Target, a KfrB domain-containing protein from Burkholderia: MATTKPQTTERPEPKTRSGHITHVTVANGSRNLDGPMPGRGERVTIHSLPPRGVPSGTYRLDTAAPAATKGGETYLGAIVHKDDRHVFQSVGSKVVRHDLDRFDAKKVPELGETRNISYLLGRARVQSLTRENEAER

Starting minibinder: SRSIAELIELLSPGHRAEFEPFLANVRKDVRTEPRMTGEKISEAGLEARIERSQKRLFRIYYRQVRREARRAAQ

Structure prediction before any mutation:
Amino acid sequence: MATTKPQTTERPEPKTRSGHITHVTVANGSRNLDGPMPGRGERVTIHSLPPRGVPSGTYRLDTAAPAATKGGETYLGAIVHKDDRHVFQSVGSKVVRHDLDRFDAKKVPELGETRNISYLLGRARVQSLTRENEAER
Amino acid sequence: SRSIAELIELLSPGHRAEFEPFLANVRKDVRTEPRMTGEKISEAGLEARIERSQKRLFRIYYRQVRREARRAAQ
């Protein structure tokens, strides 16, 4: 007869989400990807990888602000992390999170590149580094 | 010397169930990284990288499990 309850889950919980990456630290020739220890919450280095051109520093991903896609903002900075859903960019003292699904697949910036990213009609525009960026060095 | 498969046998079933999804996350992330960066790496090199990371994390996790067990016995 009628079902006793509807199937209302919009998105199944991915079984691989425990221990997600929260911090990237580039120092001493390594890019360390950190996340919480299972069941305890303490931060541990999950991966130790080559720097791949990411500038030295600590980049916090879990508090990264989502990019504003409607207001014409321009985001200038290095790409500090990429995963299967997001591109993370260091912009000033903050980390900005960009959704991968807003990019042309052929135009996704590479890790360690410094790029201007802006949005037009909700789609990401990725531009070459300008001379203004080099002057700031 | 021990494989990660051998090492996880040191865990109780409950701790193993807690830790195993973390191993899967590590495997996924290590496999994804070269694709995101364009790095060329062999399957053997990739598996070695995965195993090294999993063992390091196991050692950290296991030490904490044992510390908790000692505290609970006091």

All structures and binding effects described here were predicted by computation, not measured.

## Mutant 1

The Leu57→Lys variant was predicted to bind far less avidly than the incumbent, the starting design, and was discarded. Leu57, in the binder's third helix, had packed against target Val44 and Ile46; with lysine, no binding mode could be placed reliably. This hydrophobic patch probably offered nothing to offset the cost of burying a charge.

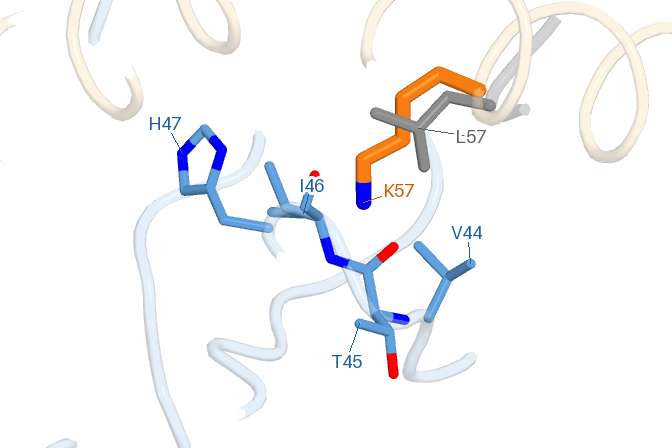
Leu57→Lys, overlaid on the incumbent's pose near target Val44 and Ile46, with the old side chain gray, the new one orange and target residues blue. Only one of the repeated predictions is pictured each time, with dashes for its possible hydrogen bonds; the discussion ignores those that don't recur across predictions.

## Mutant 2

The modelled interface of Glu18→Asp + Glu33→Arg + Arg56→Tyr + Tyr61→Phe was far worse than the incumbent's, and its geometry was uncertain. In the binder's second helix, Glu18 had grazed target Pro38 and Gly39, and Glu33 had formed a salt bridge with target Arg31. In the third, Arg56 had hydrogen-bonded to the backbone of target Thr45 and Ile46, and Tyr61 had rested on target Met37. Charge reversal opposite Arg31 was a plausible liability, but no mutation was isolated.

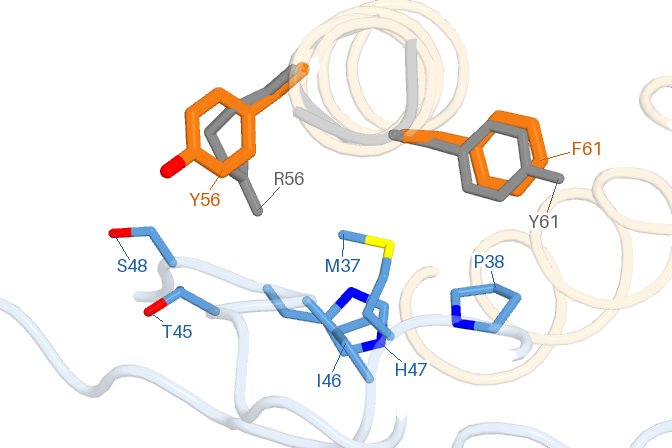
Arg56→Tyr and Tyr61→Phe, overlaid on the incumbent's pose near target Met37, Thr45 and Ile46.

## Mutant 3

The Pro21→Val + Lys28→Tyr + Leu57→Met + Ile60→Met mutant was expected to bind less avidly than the incumbent, and gave no dependable pose. Binder Pro21 had lacked a stable contact, whereas Lys28 had paired with target Asp84, a salt bridge tyrosine cannot form. Binder Leu57 and Ile60 had together covered target Met37, Val44 and Ile46. Flexible methionines may have fitted there less well, although the contributions could not be separated.

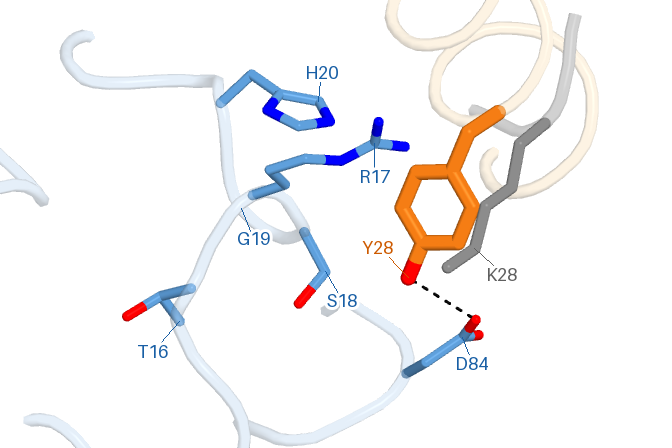
Lys28→Tyr, shown with target His20 and Asp84.

## Mutant 4

After Ser53→Thr, the binder showed a large predicted gain in affinity and became the incumbent. Both residues at this third-helix position only brushed target Ile46 and His47. Elsewhere, binder Tyr61 gained packing on target Pro38, binder Asp29 lost its hydrogen bond and packing with target His47, and binder Glu39 lost its salt bridge with target Arg52. The added methyl group may have shifted how the helices sat, but the contacts did not explain so large a gain.

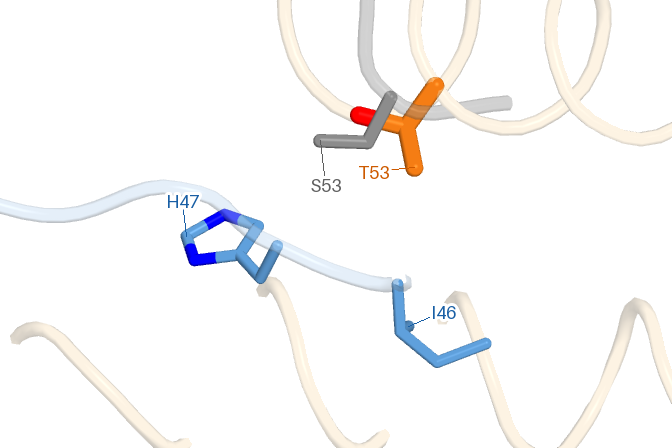
Ser53→Thr, shown with target Ile46 and His47.

## Mutant 5

Against the incumbent, the Asp29→Leu variant won on predicted affinity by a wide margin and was carried forward. Asp29, in the binder's second helix, had by then hydrogen-bonded to target His20 and lain against His20 and Ile21. Leucine instead packed on target Ile21, Leu33 and Ile46. This aliphatic cluster apparently suited a nonpolar partner much better than a carboxylate, which is costly to strip of water.

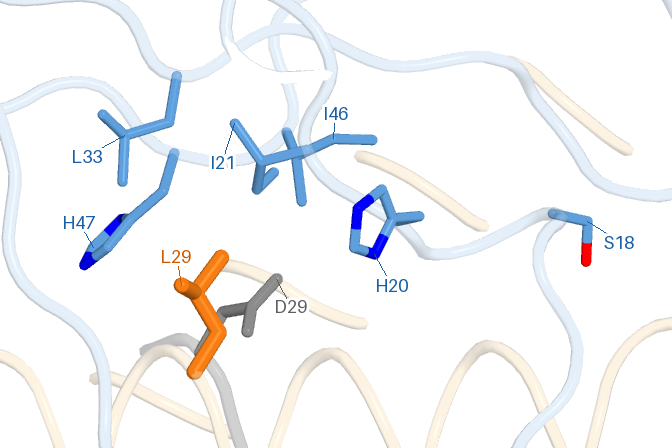
Asp29→Leu, shown with target His20, Ile21, Leu33 and Ile46.

## Mutant 6

In the prediction, Leu29→Val + Glu33→Asp + Met36→Gln + Tyr61→His left the binder holding the target far less tightly, with no well-defined pose. The shorter valine and aspartate may have fallen short of the target's aliphatic cluster and Arg31, respectively. Binder Met36, in the second helix, had packed on target Lys82 and Asp83, and binder Tyr61 on target Met37 and Pro38; both replacements were more polar. Any of these changes could have contributed.

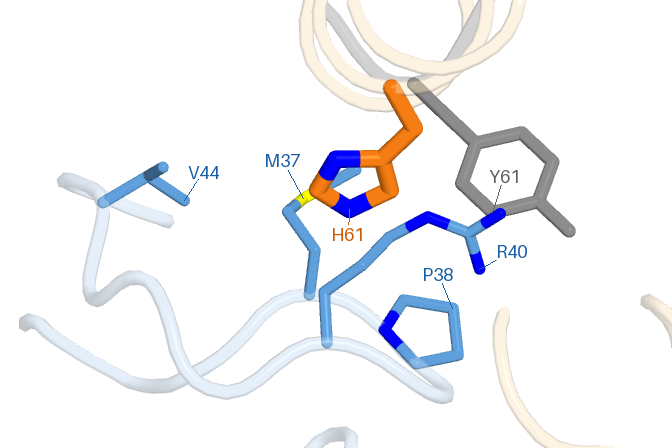
Tyr61→His, overlaid on the incumbent's pose near target Met37, Pro38 and Arg40.

## Mutant 7

The Tyr61→His variant was predicted to bind far less avidly than the incumbent. The packing of binder Tyr61 on target Met37 and Pro38 gave way to an unresolved binding mode. The smaller, more polar imidazole was presumably a poor cover for these nonpolar loop residues. This mutation alone could therefore account for the preceding result, without clearing the others.

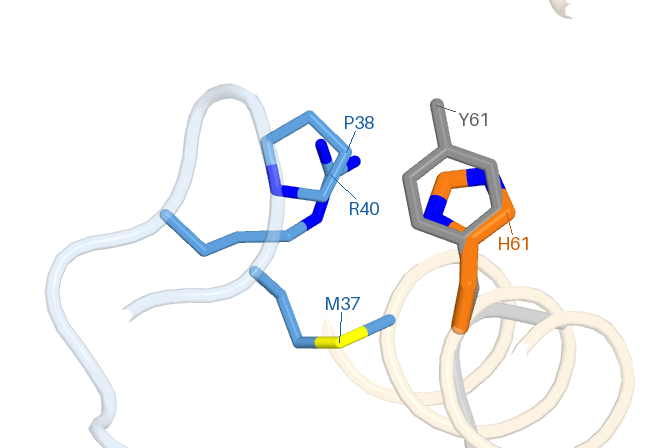
Tyr61→His, overlaid on the incumbent's pose beside target Met37 and Pro38.

## Mutant 8

For Ala24→Arg + Met36→Asn + Thr53→Ile + Gln64→Met, the computed interface was far poorer than the incumbent's, and the binder's placement was unreliable. Binder Ala24 had made no lasting contact. Asparagine shortened the side chain facing target Lys82 and Asp83, and isoleucine enlarged the one beside target Ile46 and His47. Gln64, in the binder's third helix, had packed on target Arg40 and made a hydrogen bond to target Glu42 that methionine could not replace. The cause remained unassigned.

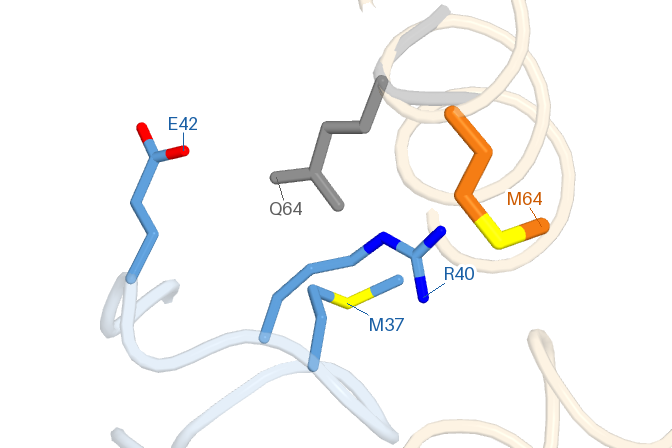
Gln64→Met, overlaid on the incumbent's pose near target Met37, Arg40 and Glu42.

## Mutant 9

The Glu18→Pro mutant was expected to bind much as the incumbent did and was not retained. Binder Glu18 had packed on target Pro38, which proline only grazed. That contact seemed to contribute little, and proline is often tolerated near the start of a helix.

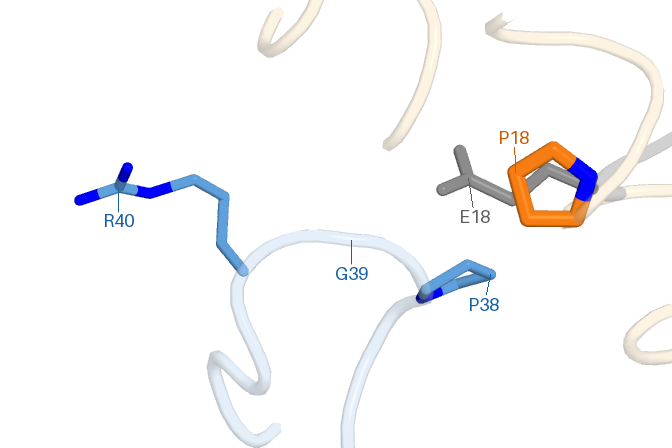
Glu18→Pro, shown with target Pro38, Gly39 and Arg40.

## Mutant 10

After Leu29→Glu + Met36→Arg + Arg56→Lys + Leu57→Ile, the binder showed a large loss in predicted affinity, and no trustworthy pose emerged. Glutamate returned a carboxylate to the position facing target Ile21, Leu33 and Ile46, a likely penalty given the earlier gain from leucine over aspartate. However, the mutant also placed a positive charge near target Lys82, changed the donor to the target backbone and reshaped the side chain on target Ile46, so the effects were confounded.

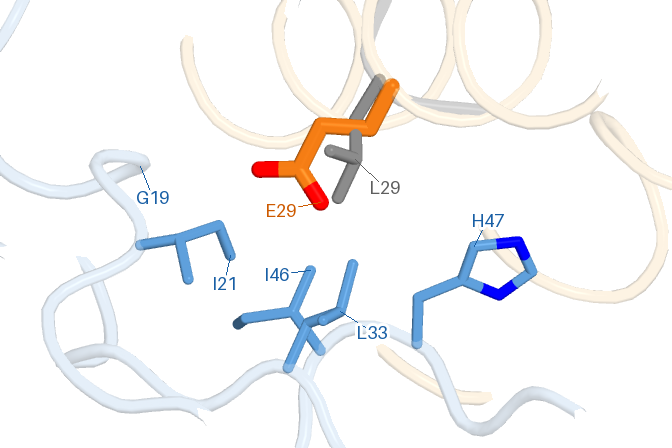
Leu29→Glu, overlaid on the incumbent's pose near target Ile21, Leu33 and Ile46.

## Mutant 11

Against the incumbent, the Glu18→Arg variant roughly tied on predicted affinity and was set aside. Arginine packed on target Pro38 as glutamate had. Tolerance of both charge reversal and proline suggested that binder position 18 lay at an undemanding edge of the interface.

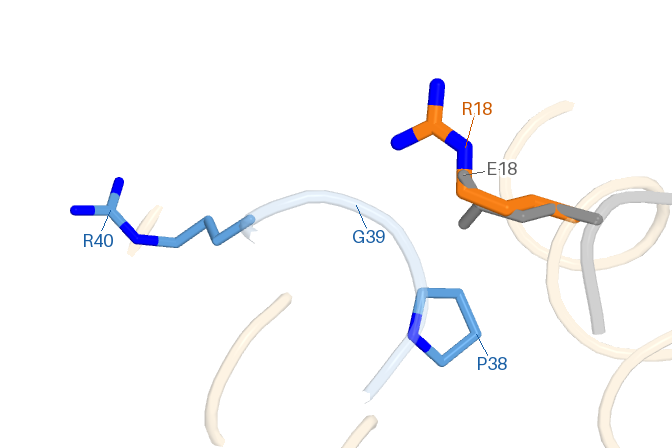
Glu18→Arg, shown with target Pro38, Gly39 and Arg40.

## Mutant 12

According to the model, Pro21→Glu + Asn25→Phe + Lys28→Arg + Gln64→Met left the binder holding the target more tightly, and this mutant became the incumbent. Asn25, in the binder's second helix, had scarcely reached target Gly19, whereas phenylalanine packed on target Gly19, His20, Ile21 and Ile46. Binder position 21 still had no persistent contact, and Arg28 did not preserve the salt bridge with target Asp84. Binder Met64 kept the packing on target Arg40 but lost the hydrogen bond to Glu42. The new aromatic packing may have outweighed these polar losses, although it was not tested alone.

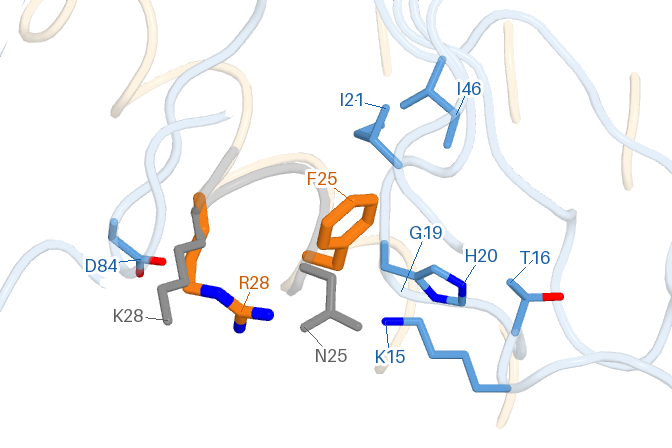
Asn25→Phe and Lys28→Arg, shown with target Gly19, His20, Ile21, Ile46 and Asp84.

## Mutant 13

The Met36→Ala + Glu39→Ala + Arg56→Glu + Arg67→Pro variant was predicted to bind far less avidly than the incumbent. Binder Ala36 kept only a trace of the packing on target Lys82, Ala39 in the adjoining loop lost a marginal contact with target Arg52, and Glu56 lost the hydrogen bonding to the target backbone. A new salt bridge from binder Glu21 to target Lys15 did not compensate. Binder position 67 had no stable contact before or after, but proline may have distorted the third helix.

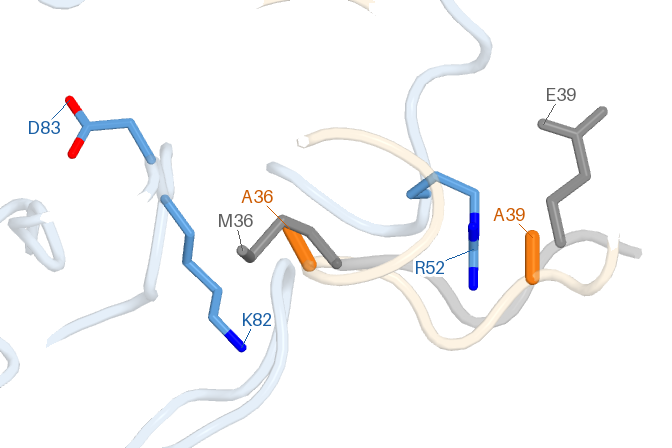
Met36→Ala and Glu39→Ala, shown with target Arg52, Lys82 and Asp83.

## Mutant 14

The modelled interface of Glu18→Gln was about as good as the incumbent's, and the mutation was not kept. Glutamine preserved the packing on target Pro38 while removing the charge, again indicating little chemical preference at this binder position.

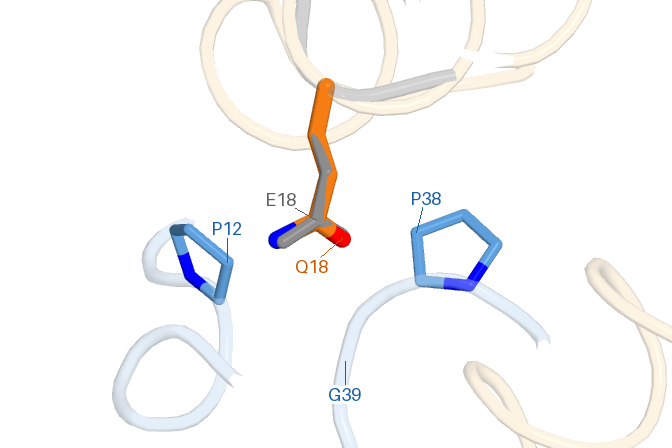
Glu18→Gln near target Pro38 and Gly39, with the incumbent overlaid on the mutant's pose.

## Mutant 15

The Leu57→Glu mutant was expected to bind far less avidly than the incumbent. Binder Leu57 had packed on target Ile46, and with glutamate the complex could not be modelled with confidence. Because lysine had also fared badly, the likely problem was a charge of either sign against a hydrophobic surface.

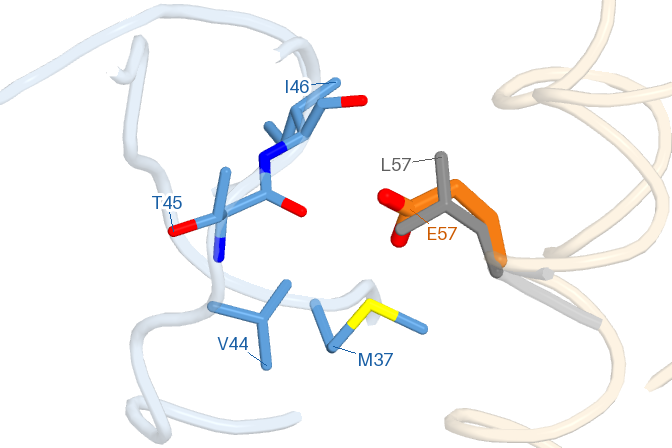
Leu57→Glu, overlaid on the incumbent's pose near target Met37, Val44 and Ile46.

## Mutant 16

After Val30→Pro + Arg49→Ala + Arg56→His + Tyr61→His, the binder showed a steep drop in computed affinity and had no settled pose. Binder Val30 and Arg49, from the second and third helices, had both packed on target His47. Proline risked kinking its helix, alanine removed most of a side chain, and histidine at position 56 had less reach toward the target backbone. Tyr61→His, already heavily penalized alone, may have been sufficient to explain the result.

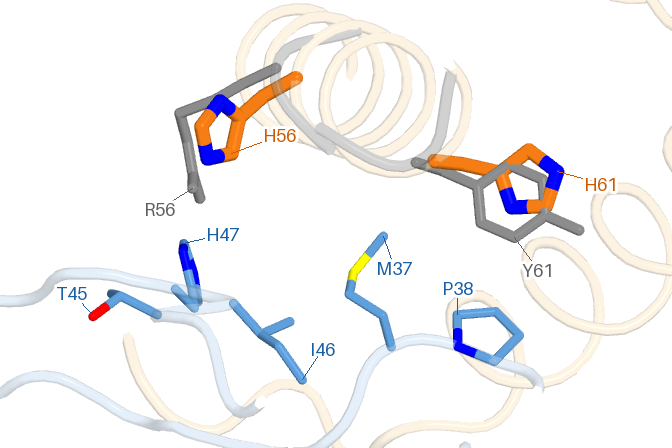
Tyr61→His and Arg56→His, overlaid on the incumbent's pose near target Met37, Pro38, Thr45 and Ile46.

## Mutant 17

Against the incumbent, the Phe22→Leu + Glu33→Asp + Arg67→Asn + Arg71→Tyr variant lost heavily on predicted affinity, and its orientation was uncertain. Phe22, in the binder's second helix, had spanned target Met37, Pro38 and Ile46, a surface leucine might cover incompletely. Aspartate shortened the salt-bridge partner of target Arg31. Binder Arg67 had lacked a steady partner, and replacing Arg71 removed a like charge near target Arg40, but any benefit from that was hidden in the combination.

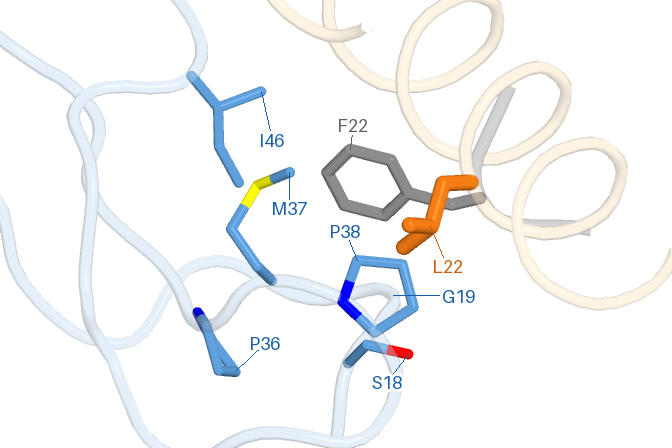
Phe22→Leu, overlaid on the incumbent's pose near target Met37, Pro38 and Ile46.

## Mutant 18

In the prediction, Arg56→Glu left the binder holding the target about as tightly, and the incumbent was retained. Binder Arg56 had hydrogen-bonded to the backbone of target Thr45 and Ile46, whereas glutamate made no stable contact. Those bonds were apparently dispensable, perhaps because water could satisfy the same groups. The loss in mutant 13 therefore probably required one or more of its other mutations.

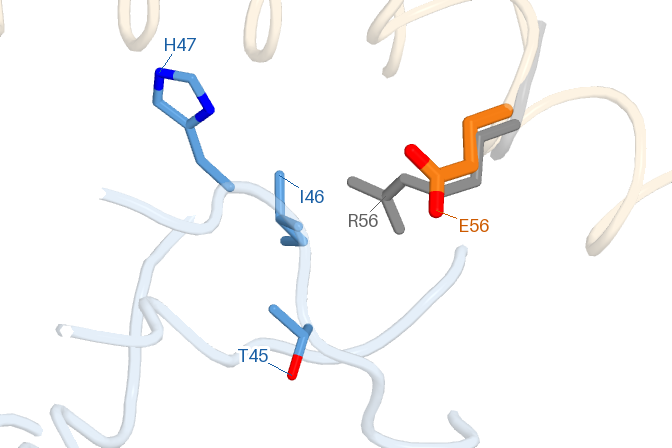
Arg56→Glu, shown with target Thr45, Ile46 and His47.

## Mutant 19

The Tyr61→Thr variant was predicted to bind less avidly than the incumbent and was discarded. Threonine lost the packing on target Pro38 and only grazed Met37, although binder Leu29 gained a contact with target His47. As with histidine, a smaller polar side chain seemed to cover this loop inadequately; the contacts did not show why threonine's penalty was milder.

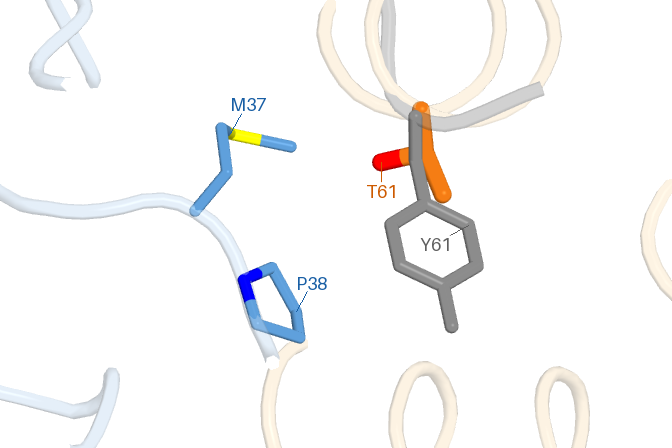
Tyr61→Thr, shown with target Met37 and Pro38.

## Final design and target preferences

The best design was mutant 12, which carried Pro21→Glu + Asn25→Phe + Lys28→Arg + Asp29→Leu + Ser53→Thr + Gln64→Met. It was predicted to bind far better than the starting design, with a confidently modelled interface.

Final sequence: SRSIAELIELLSPGHRAEFEEFLAFVRRLVRTEPRMTGEKISEAGLEARIERTQKRLFRIYYRMVRREARRAAQ

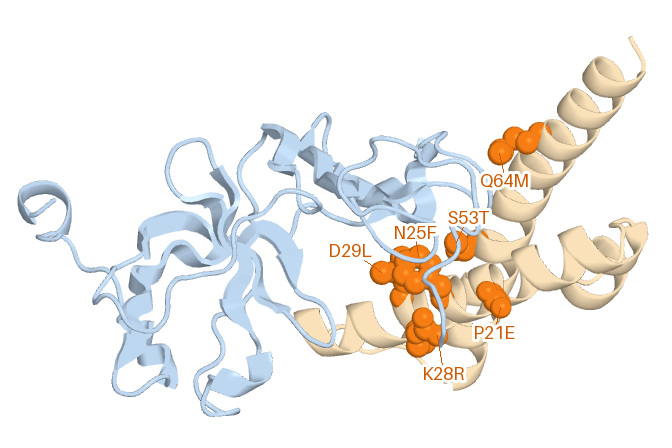
The final complex, with the target pale blue, the binder pale orange and side chains that differ from the start as orange spheres.

The predictions favored nonpolar coverage of the target surface around Ile46, from Ile21 and Leu33 to Met37 and Pro38. Single mutations supported leucine at binder positions 29 and 57, a large aromatic residue such as tyrosine at 61, and threonine over serine at 53, the last for unclear reasons. Binder Phe22, Phe25 and Ile60 completed this surface, and Glu33 paired with target Arg31, though none was tested alone. Binder position 18 accepted varied side chains, and the backbone hydrogen bonding of Arg56 could be given up.

The predictions argued against a charge at binder position 57, aspartate at 29, and smaller polar residues at 61. More tentatively, since the evidence came from combined mutations, they disfavored proline in mid-helix and shortening or reversing the charged partner of target Arg31.